# A minibinder against a MarR family regulator

The target is a MarR family transcriptional regulator from Xanthomonadales. The binding site lies mostly on its helices, with smaller contributions from loops and a strand. The binder is a helical protein of 63 residues. All structures here are computed, and every effect on binding is a prediction drawn from them rather than a measurement.

Target sequence: MKQADKPHRTMKQPDPLPPAQPLTLQLETFVPYQLSVLSNRVSQAISAEYYRRFGLVMTEWRTMCVLGRYPGLSAGEVAEQTAMDKVAVSRAVARLLERGLVSRDIHGDDRRRSVLALSEKGRDLHDTVAPLVLECERRLLSVLDESEVAQLHALMQRLAGSGMDNLLAGLKDAPVSPVSSADRNPPLG

Starting binder: MTPEEKKFAKEFEEQVAALMAYAKAQGLTEDEIIYLVVFADNQGALSSDEKGMEEILAKFRAQ

A model of the two together, with the target as the first chain:
Amino acid sequence: MKQADKPHRTMKQPDPLPPAQPLTLQLETFVPYQLSVLSNRVSQAISAEYYRRFGLVMTEWRTMCVLGRYPGLSAGEVAEQTAMDKVAVSRAVARLLERGLVSRDIHGDDRRRSVLALSEKGRDLHDTVAPLVLECERRLLSVLDESEVAQLHALMQRLAGSGMDNLLAGLKDAPVSPVSSADRNPPLG
Amino acid sequence: MTPEEKKFAKEFEEQVAALMAYAKAQGLTEDEIIYLVVFADNQGALSSDEKGMEEILAKFRAQ
Repeated sequence: MKQADKPHRTMKQPDPLPPAQPLTLQLETFVPYQLSVLSNRVSQAISAEYYRRFGLVMTEWRTMCVLGRYPGLSAGEVAEQTAMDKVAVSRAVARLLERGLVSRDIHGDDRRRSVLALSEKGRDLHDTVAPLVLECERRLLSVLDESEVAQLHALMQRLAGSGMDNLLAGLKDAPVSPVSSADRNPPLG
Repeated sequence: MTPEEKKFAKEFEEQVAALMAYAKAQGLTEDEIIYLVVFADNQGALSSDEKGMEEILAKFRAQ
């Protein structure tokens, strides 16, 4: 992390320079924490904008977005698509149904499977909110030039792909998976 | 809607109303109240009891 990898210890031999206490996590430079904080703050700011105008909270908006792209999903499938907690999705679906923004349809004669779709009102609201959300993104990214935005995309994709592969491969030898402490990530959320 | 879904929607409305009233009594502006509600919802921490609302507000002010 800081100045050095965790130095090994020898018998009685003092380390030439201890790492800055290998036990000390400095959150200011710990990328997973930085990502979690930025994501939370951005999401809160953007959702405050559409909540103020439409009374729509983040889990409802995300559910609407997924159903707009993939109509005919169950609540469980929405949770999978969004990586959101299943209870949170169930609550969002209930609120969207009550507001008439989502409709439920019995899939054929299989009444055990209830599928969801945006209603006409829900689609109209989605199309009204989407430009607002995109403008929020544009303002956030305005401090970056086009090259920096492209680099940001590429870096995030590399971390999500091979970075995660490396992380998980290294953890197969560890007694405890750091990924299980993903409570710094929304549970997601 | 199922009875459970109706219950969830009613609980949400009650929790938001309680938090807004609590925040107004604490002197928050209308904009701050909106941000607090969104913050609480994003944290999965909406609550209608006073201790829960006090904790949410403290977290909000600490960010």

The binder's first helix lies along the target stretch from Ser90 to Glu98, while its second faces the stretch from Gln44 to Met58. Each variant makes one mutation in the current lead, which at first is the starting binder, and is compared with that lead.

## The first and second helices

What happens if binder Phe8, in the first helix, is changed to Asp? The variant ranks worse. The phenylalanine ring rests against target Ser90, Arg91 and Ala94, whereas the Asp variant cannot be placed reliably on the target. A negative charge might seem a good partner for Arg91, but the ring probably supplies a broad nonpolar surface that a short carboxylate cannot replace.

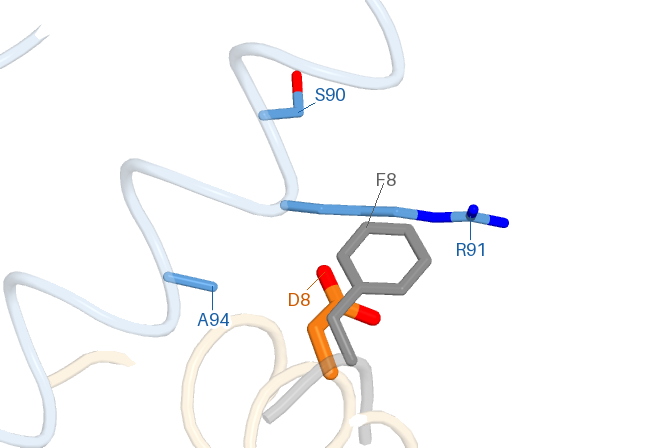
Phe8 to Asp, laid onto the earlier design's pose, with the old side chain in gray, the new one in orange and target Ser90, Arg91 and Ala94 in blue. Only one of the repeated predictions is pictured each time, with dashes for its possible hydrogen bonds; a bond that most other predictions lack is treated as absent in the text.

Does Glu13 to Ala, further along the same helix, make a difference? The ranking is about the same. Neither side chain keeps a steady hold on the target, so the glutamate appears dispensable. Elsewhere, binder Ala9 picks up target Arg95 and binder Val38 loses target Gln44. The starting binder remains the lead.

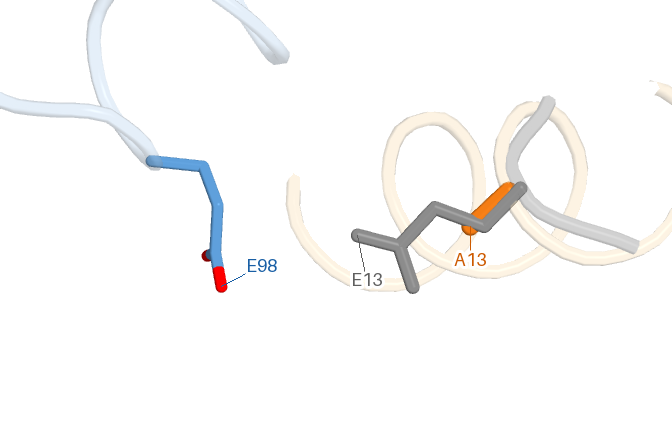
Glu13 to Ala, shown with target Glu98.

How does the second helix take Tyr35 to Trp? This variant ranks worse. Tyrosine sits against the small methyl group of target Ala48, and with tryptophan the binder's position becomes uncertain. Both residues are aromatic, so the larger size of the indole or the loss of the hydroxyl may be responsible.

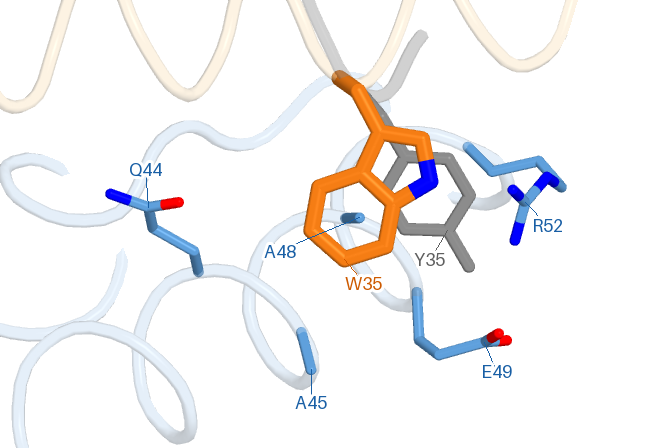
Tyr35 to Trp, shown with target Gln44, Ala45, Ala48, Glu49 and Arg52.

And Asn42 to Gln, near the end of that helix? It is predicted to bind more tightly. Asparagine touches only target Met58, while glutamine keeps that contact and also reaches target Ser43 and Gln44. An extra methylene seems to let the same amide group cover more of this partly polar surface. Gln42 is carried forward in the new lead.

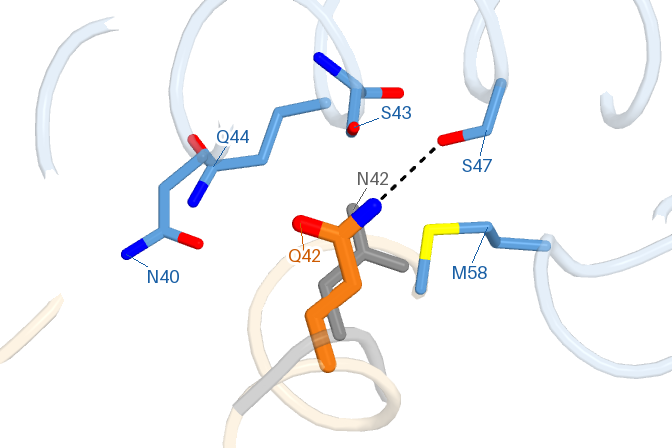
Asn42 to Gln, shown with target Asn40, Ser43, Gln44, Ser47 and Met58.

## The N-terminal end

What does Met1 to Trp do at the very start of the binder? The variant ranks far worse. Methionine lies against target Ala94, Leu97 and Glu98, but the tryptophan variant finds no dependable placement. A slim, flexible chain can mold itself to a helix surface in ways that a rigid double ring may not. Evidently even a terminal residue can be sensitive to mutation.

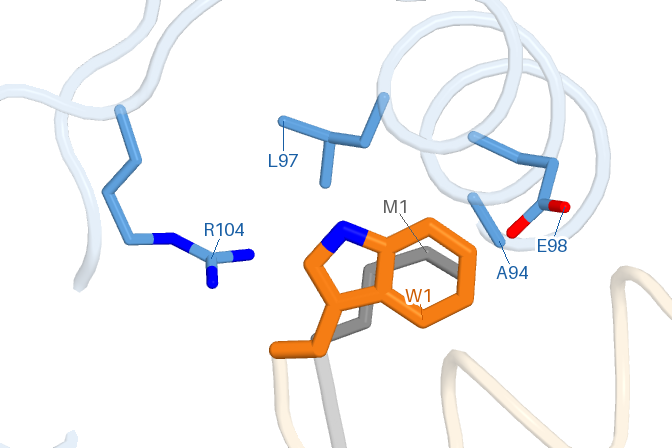
Met1 to Trp, shown with target Ala94, Leu97, Glu98 and Arg104.

How does a positive charge fare in Phe8 to Arg? Predicted binding is much weaker. In the current lead the ring rests on target Arg91, and with arginine in its place the modeled complex is no longer well defined. Repulsion between the arginines could contribute. Since Asp also ranks worse here, however, the simpler inference is that this position prefers an uncharged ring to a charge of either sign.

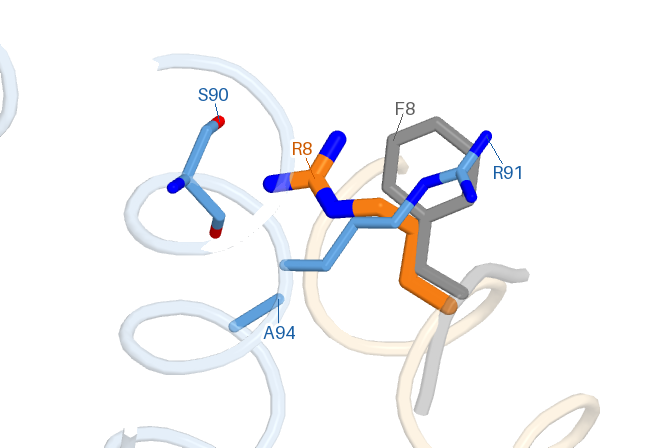
Phe8 to Arg, laid onto the earlier design's pose, with target Ser90, Arg91 and Ala94.

## The second helix and the loop beyond it

What follows from Ile34 to Asp, in the second helix? The variant ranks worse. Isoleucine spans target Ala48, Tyr51 and Arg52, while aspartate keeps only Tyr51 and forms no salt bridge with the arginine. The branched hydrocarbon probably suits the methyl group, ring and aliphatic stem presented here. A nearby opposite charge does not guarantee an ion pair.

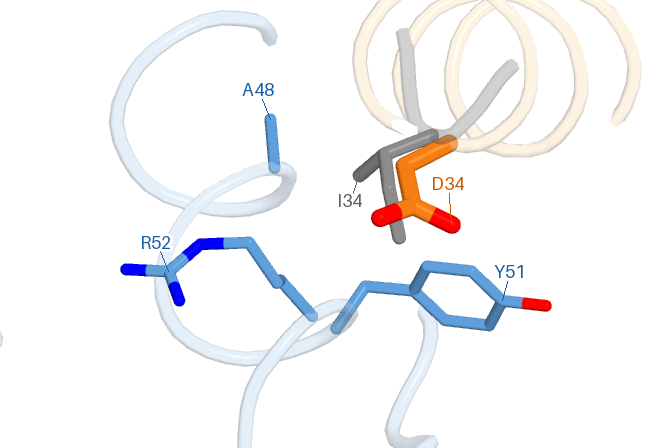
Ile34 to Asp, shown with target Ala48, Tyr51 and Arg52.

What about the reverse kind of exchange, from acidic to hydrophobic, in Asp41 to Phe? It ranks far worse. Aspartate touches target Val57, and the phenylalanine variant has no trustworthy position on the target. Valine might look like a natural neighbor for a ring, but the ring may be too bulky, and it cannot accept hydrogen bonds as a carboxylate does.

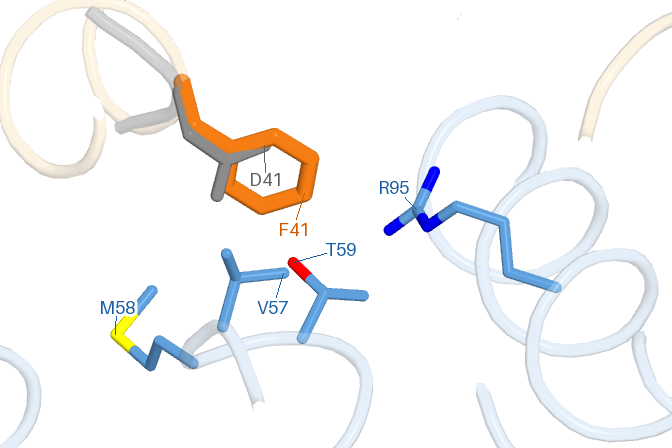
Asp41 to Phe, laid onto the earlier design's pose, with target Val57, Met58, Thr59 and Arg95.

What comes of Gly44 to Asn, in the binder loop after the second helix? The variant is predicted to bind much more tightly. Glycine makes no lasting contact, whereas asparagine forms a hydrogen bond with target Asp85, a natural partner for an amide donor. In addition, binder Asp41 gains a hydrogen bond to the backbone of target Met58, and binder Gln42 bonds to both the side chain and backbone of target Asn40. The benefit may therefore come partly from settling the neighboring residues into place. Asn44 joins Gln42 in the lead.

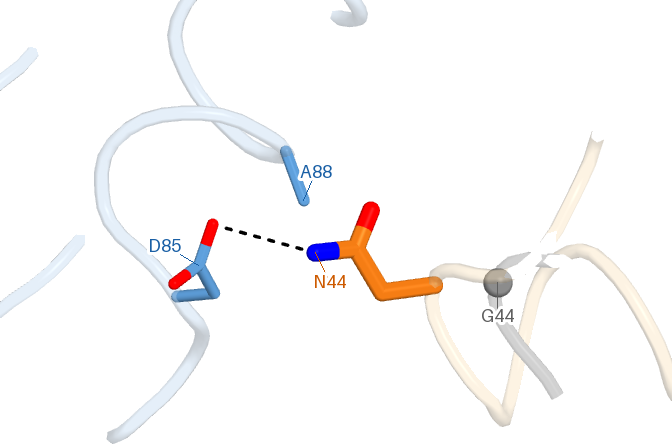
Binder Gly44 to Asn, shown with target Asp85 and Ala88.

Does lengthening a side chain matter in Asp41 to Glu? Yes, this variant ranks better. Both acids touch target Val57 and Thr59, and both form hydrogen bonds with the backbone of Met58 and Thr59 and with the Thr59 side chain. Binder Gln42, meanwhile, loses its hold on target Asn40. The contacts alone do not explain the gain, although the longer chain may reach the same partners with less strain. Glu41 is kept in the lead.

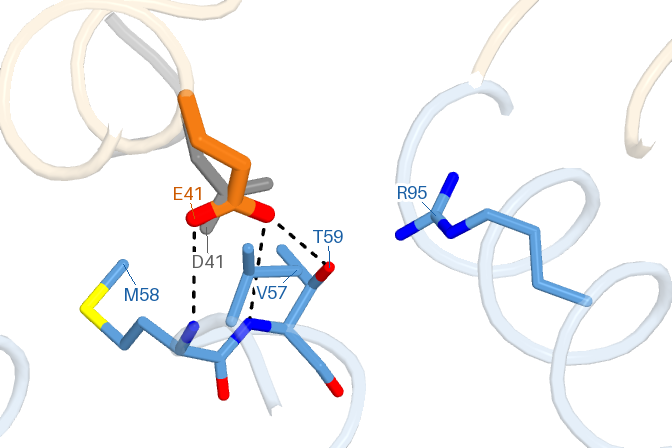
Asp41 to Glu, shown with target Val57, Met58, Thr59 and Arg95.

## The third and first helices

Moving to the third helix, what does Met53 to Ile do? It leaves the ranking essentially unchanged. Neither residue engages the target consistently, and one hydrophobic side chain seems to stand in for the other. A hydrogen bond from binder Gln63 to target Gln44 disappears at no clear cost. The lead keeps Met53.

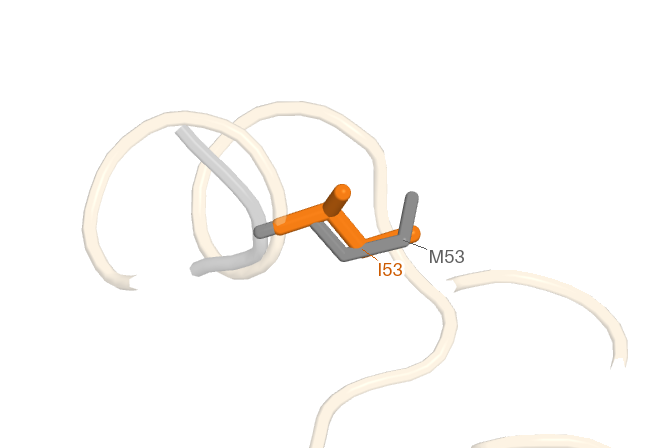
Met53 to Ile, with no target residue near enough to be drawn.

What of Pro3 to Glu, at the start of the first helix? The variant ranks about level with the current lead. Proline and glutamate both stay clear of the target, and both are common in the first turn of a helix, which may explain the tolerance. Pro3 stays.

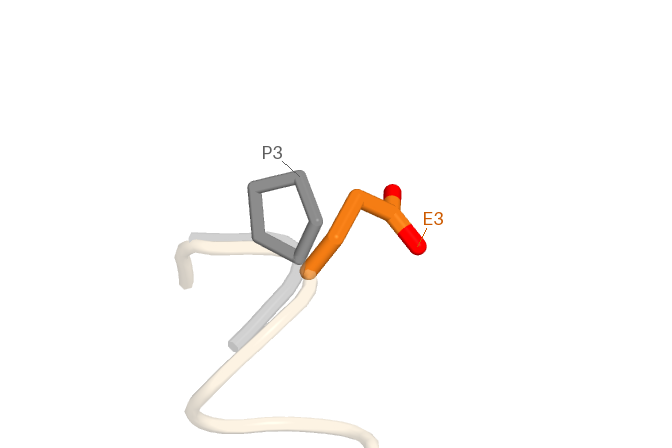
Pro3 to Glu, with no target residue near enough to be drawn.

How does the same helix respond to Ala9 to Tyr? Binding is predicted to be weaker. Alanine sits against target Arg95 and Glu98, and tyrosine touches those same residues, so the contacts give no clear reason. One possibility is that the helices approach closely here, and the ring adds crowding without finding a new partner.

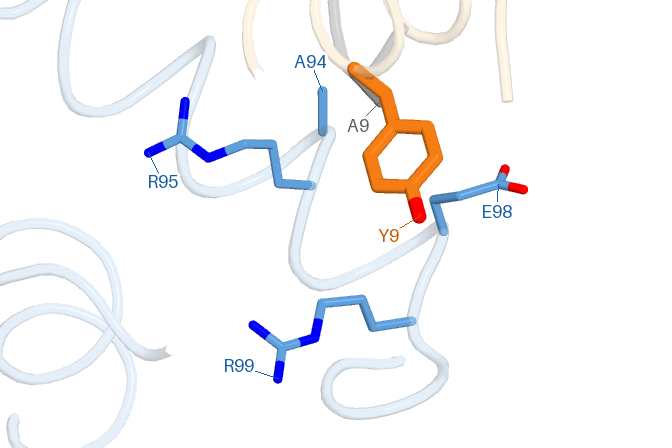
Ala9 to Tyr, shown with target Ala94, Arg95, Glu98 and Arg99.

## The face of the second helix

What is the effect of a small polar residue, in Val38 to Ser? The variant ranks worse. Valine nestles among target Gln44, Ser47 and Tyr51. Serine exchanges this packing for hydrogen bonds to Ser47 and the backbone of Ala48.

Elsewhere, binder Phe39 gains contact with target Gln44 and binder Gln42 bonds to the backbone of target Asn40, while binder Ile34 loses target Ala48 and binder Gln63 loses its bond to target Gln44. The new hydrogen bonds apparently fail to repay the lost packing, perhaps because polar groups must give up water to form them.

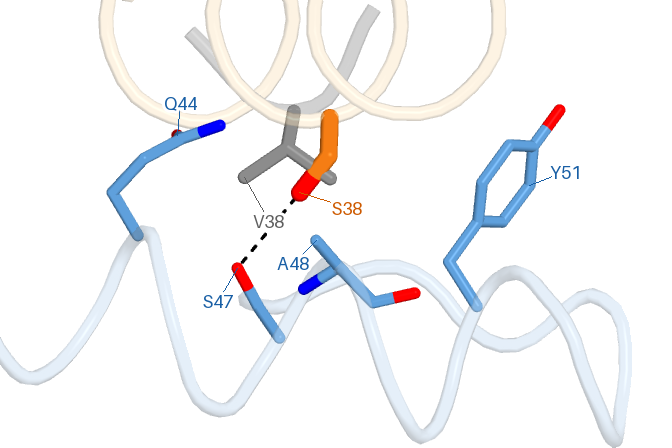
Val38 to Ser, shown with target Gln44, Ser47, Ala48 and Tyr51.

And what of Glu41 to Met, which keeps a similar length but drops the charge? It is predicted to bind far more weakly. Methionine touches target Tyr51 and Val57 but makes none of glutamate's hydrogen bonds to Met58 and Thr59. Binder Val38 gains target Ala48, but binder Ala9, Phe12 and Ile34 lose target Arg95, Val57 and Arg52, respectively.

With Asp and Glu both ranking well above their nonpolar replacements, the likely requirement at position 41 is a carboxylate that accepts hydrogen bonds from the target's backbone NH groups and threonine hydroxyl.

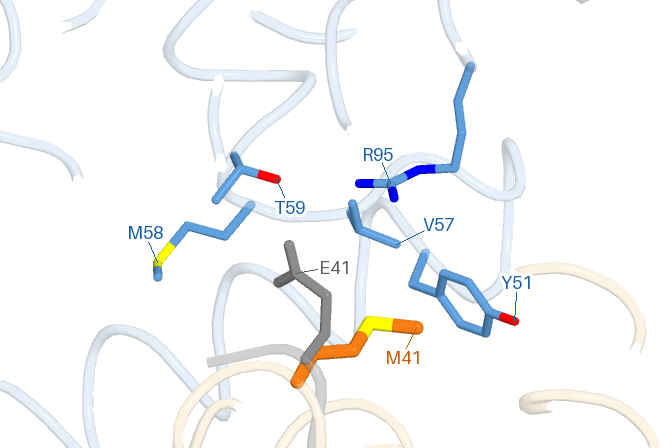
Glu41 to Met, shown with target Tyr51, Val57, Met58, Thr59 and Arg95.

## The face of the first helix

How does Glu5 to Ile turn out, early in the first helix? The variant ranks far worse. Glutamate lies against target Ala94 and forms a salt bridge with target Arg104, and the isoleucine variant does not settle into a reliable arrangement. Isoleucine could in principle cover the alanine, but it offers the arginine no charge, suggesting that the ion pair helps anchor this end of the helix.

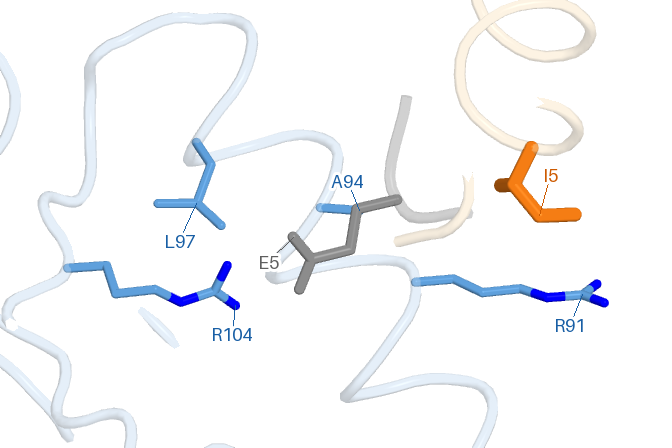
Glu5 to Ile, laid onto the earlier design's pose, with target Arg91, Ala94, Leu97 and Arg104.

What does a single added hydroxyl do, in Phe12 to Tyr? The variant ranks worse. Phenylalanine touches both target Val57 and Arg95, while tyrosine keeps only Arg95. Binder Glu41 also loses its packing against target Thr59. The polar tip probably fits poorly beside the valine and shifts the ring away from it.

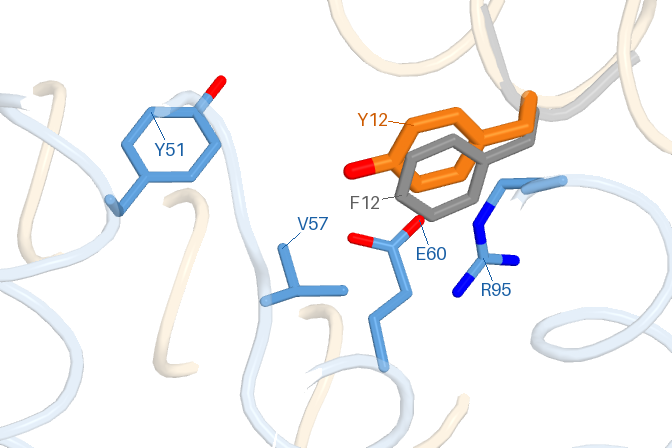
Phe12 to Tyr, shown with target Tyr51, Val57, Glu60 and Arg95.

And how does Phe12 to Asp fare? Predicted binding is far weaker. With the ring gone from between target Val57 and Arg95, the binder's placement is left in doubt. Together with the tyrosine result, this suggests a nonpolar site where a hydroxyl is costly and a small charged side chain costlier still.

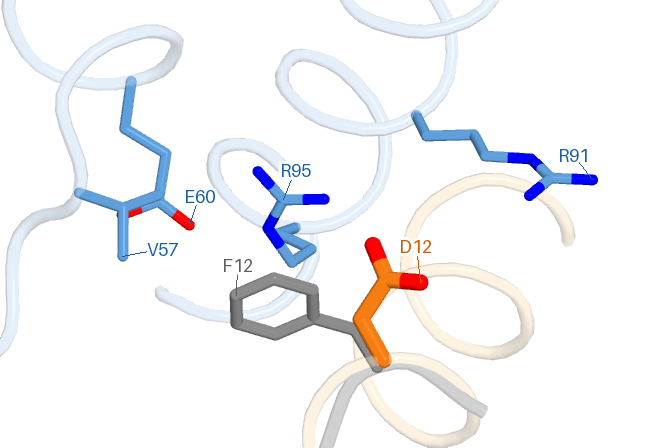
Phe12 to Asp, laid onto the earlier design's pose, with target Val57, Glu60, Arg91 and Arg95.

## What the target asks of a binder

The best design overall carries Asp41 to Glu, Asn42 to Gln and Gly44 to Asn. It ranks far better than the starting binder, and its interface is modeled with confidence.

Final binder: MTPEEKKFAKEFEEQVAALMAYAKAQGLTEDEIIYLVVFAEQQNALSSDEKGMEEILAKFRAQ

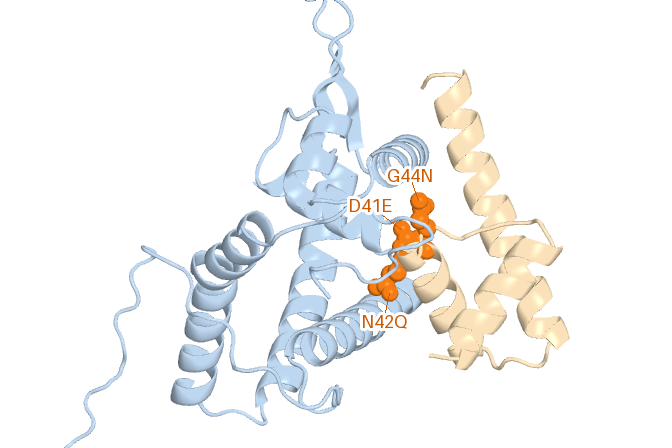
The whole final complex, with the target in pale blue, the binder in pale orange and the side chains that differ from the start as orange spheres.

On the binder's first helix, the predictions favor Glu5 paired with target Arg104, phenylalanine at position 8 against target Arg91, a small residue at position 9, and phenylalanine at position 12 between target Val57 and Arg95.

On the second helix, they favor hydrophobic Ile34 and Val38 along the target surface from Gln44 to Arg52, with Tyr35 over target Ala48. Binder Met20 and Val37 also touch target Tyr51, and binder Asp31 pairs with target Arg52, though these positions are untested.

Further on, the preference turns polar. Position 41 favors an acid, Glu over Asp, for target Met58 and Thr59, and position 42 favors the reach of Gln. Asn at binder position 44 gives the largest predicted gain, although its bond to target Asp85 is not among the final model's steady contacts. Positions 3, 13 and 53 tolerate the mutations tried.

The predictions argue against bulkier rings at positions 1, 9 and 35, against polar or charged replacements at 8, 12, 34 and 38, and against trading the acids at 5 and 41 for hydrophobic side chains.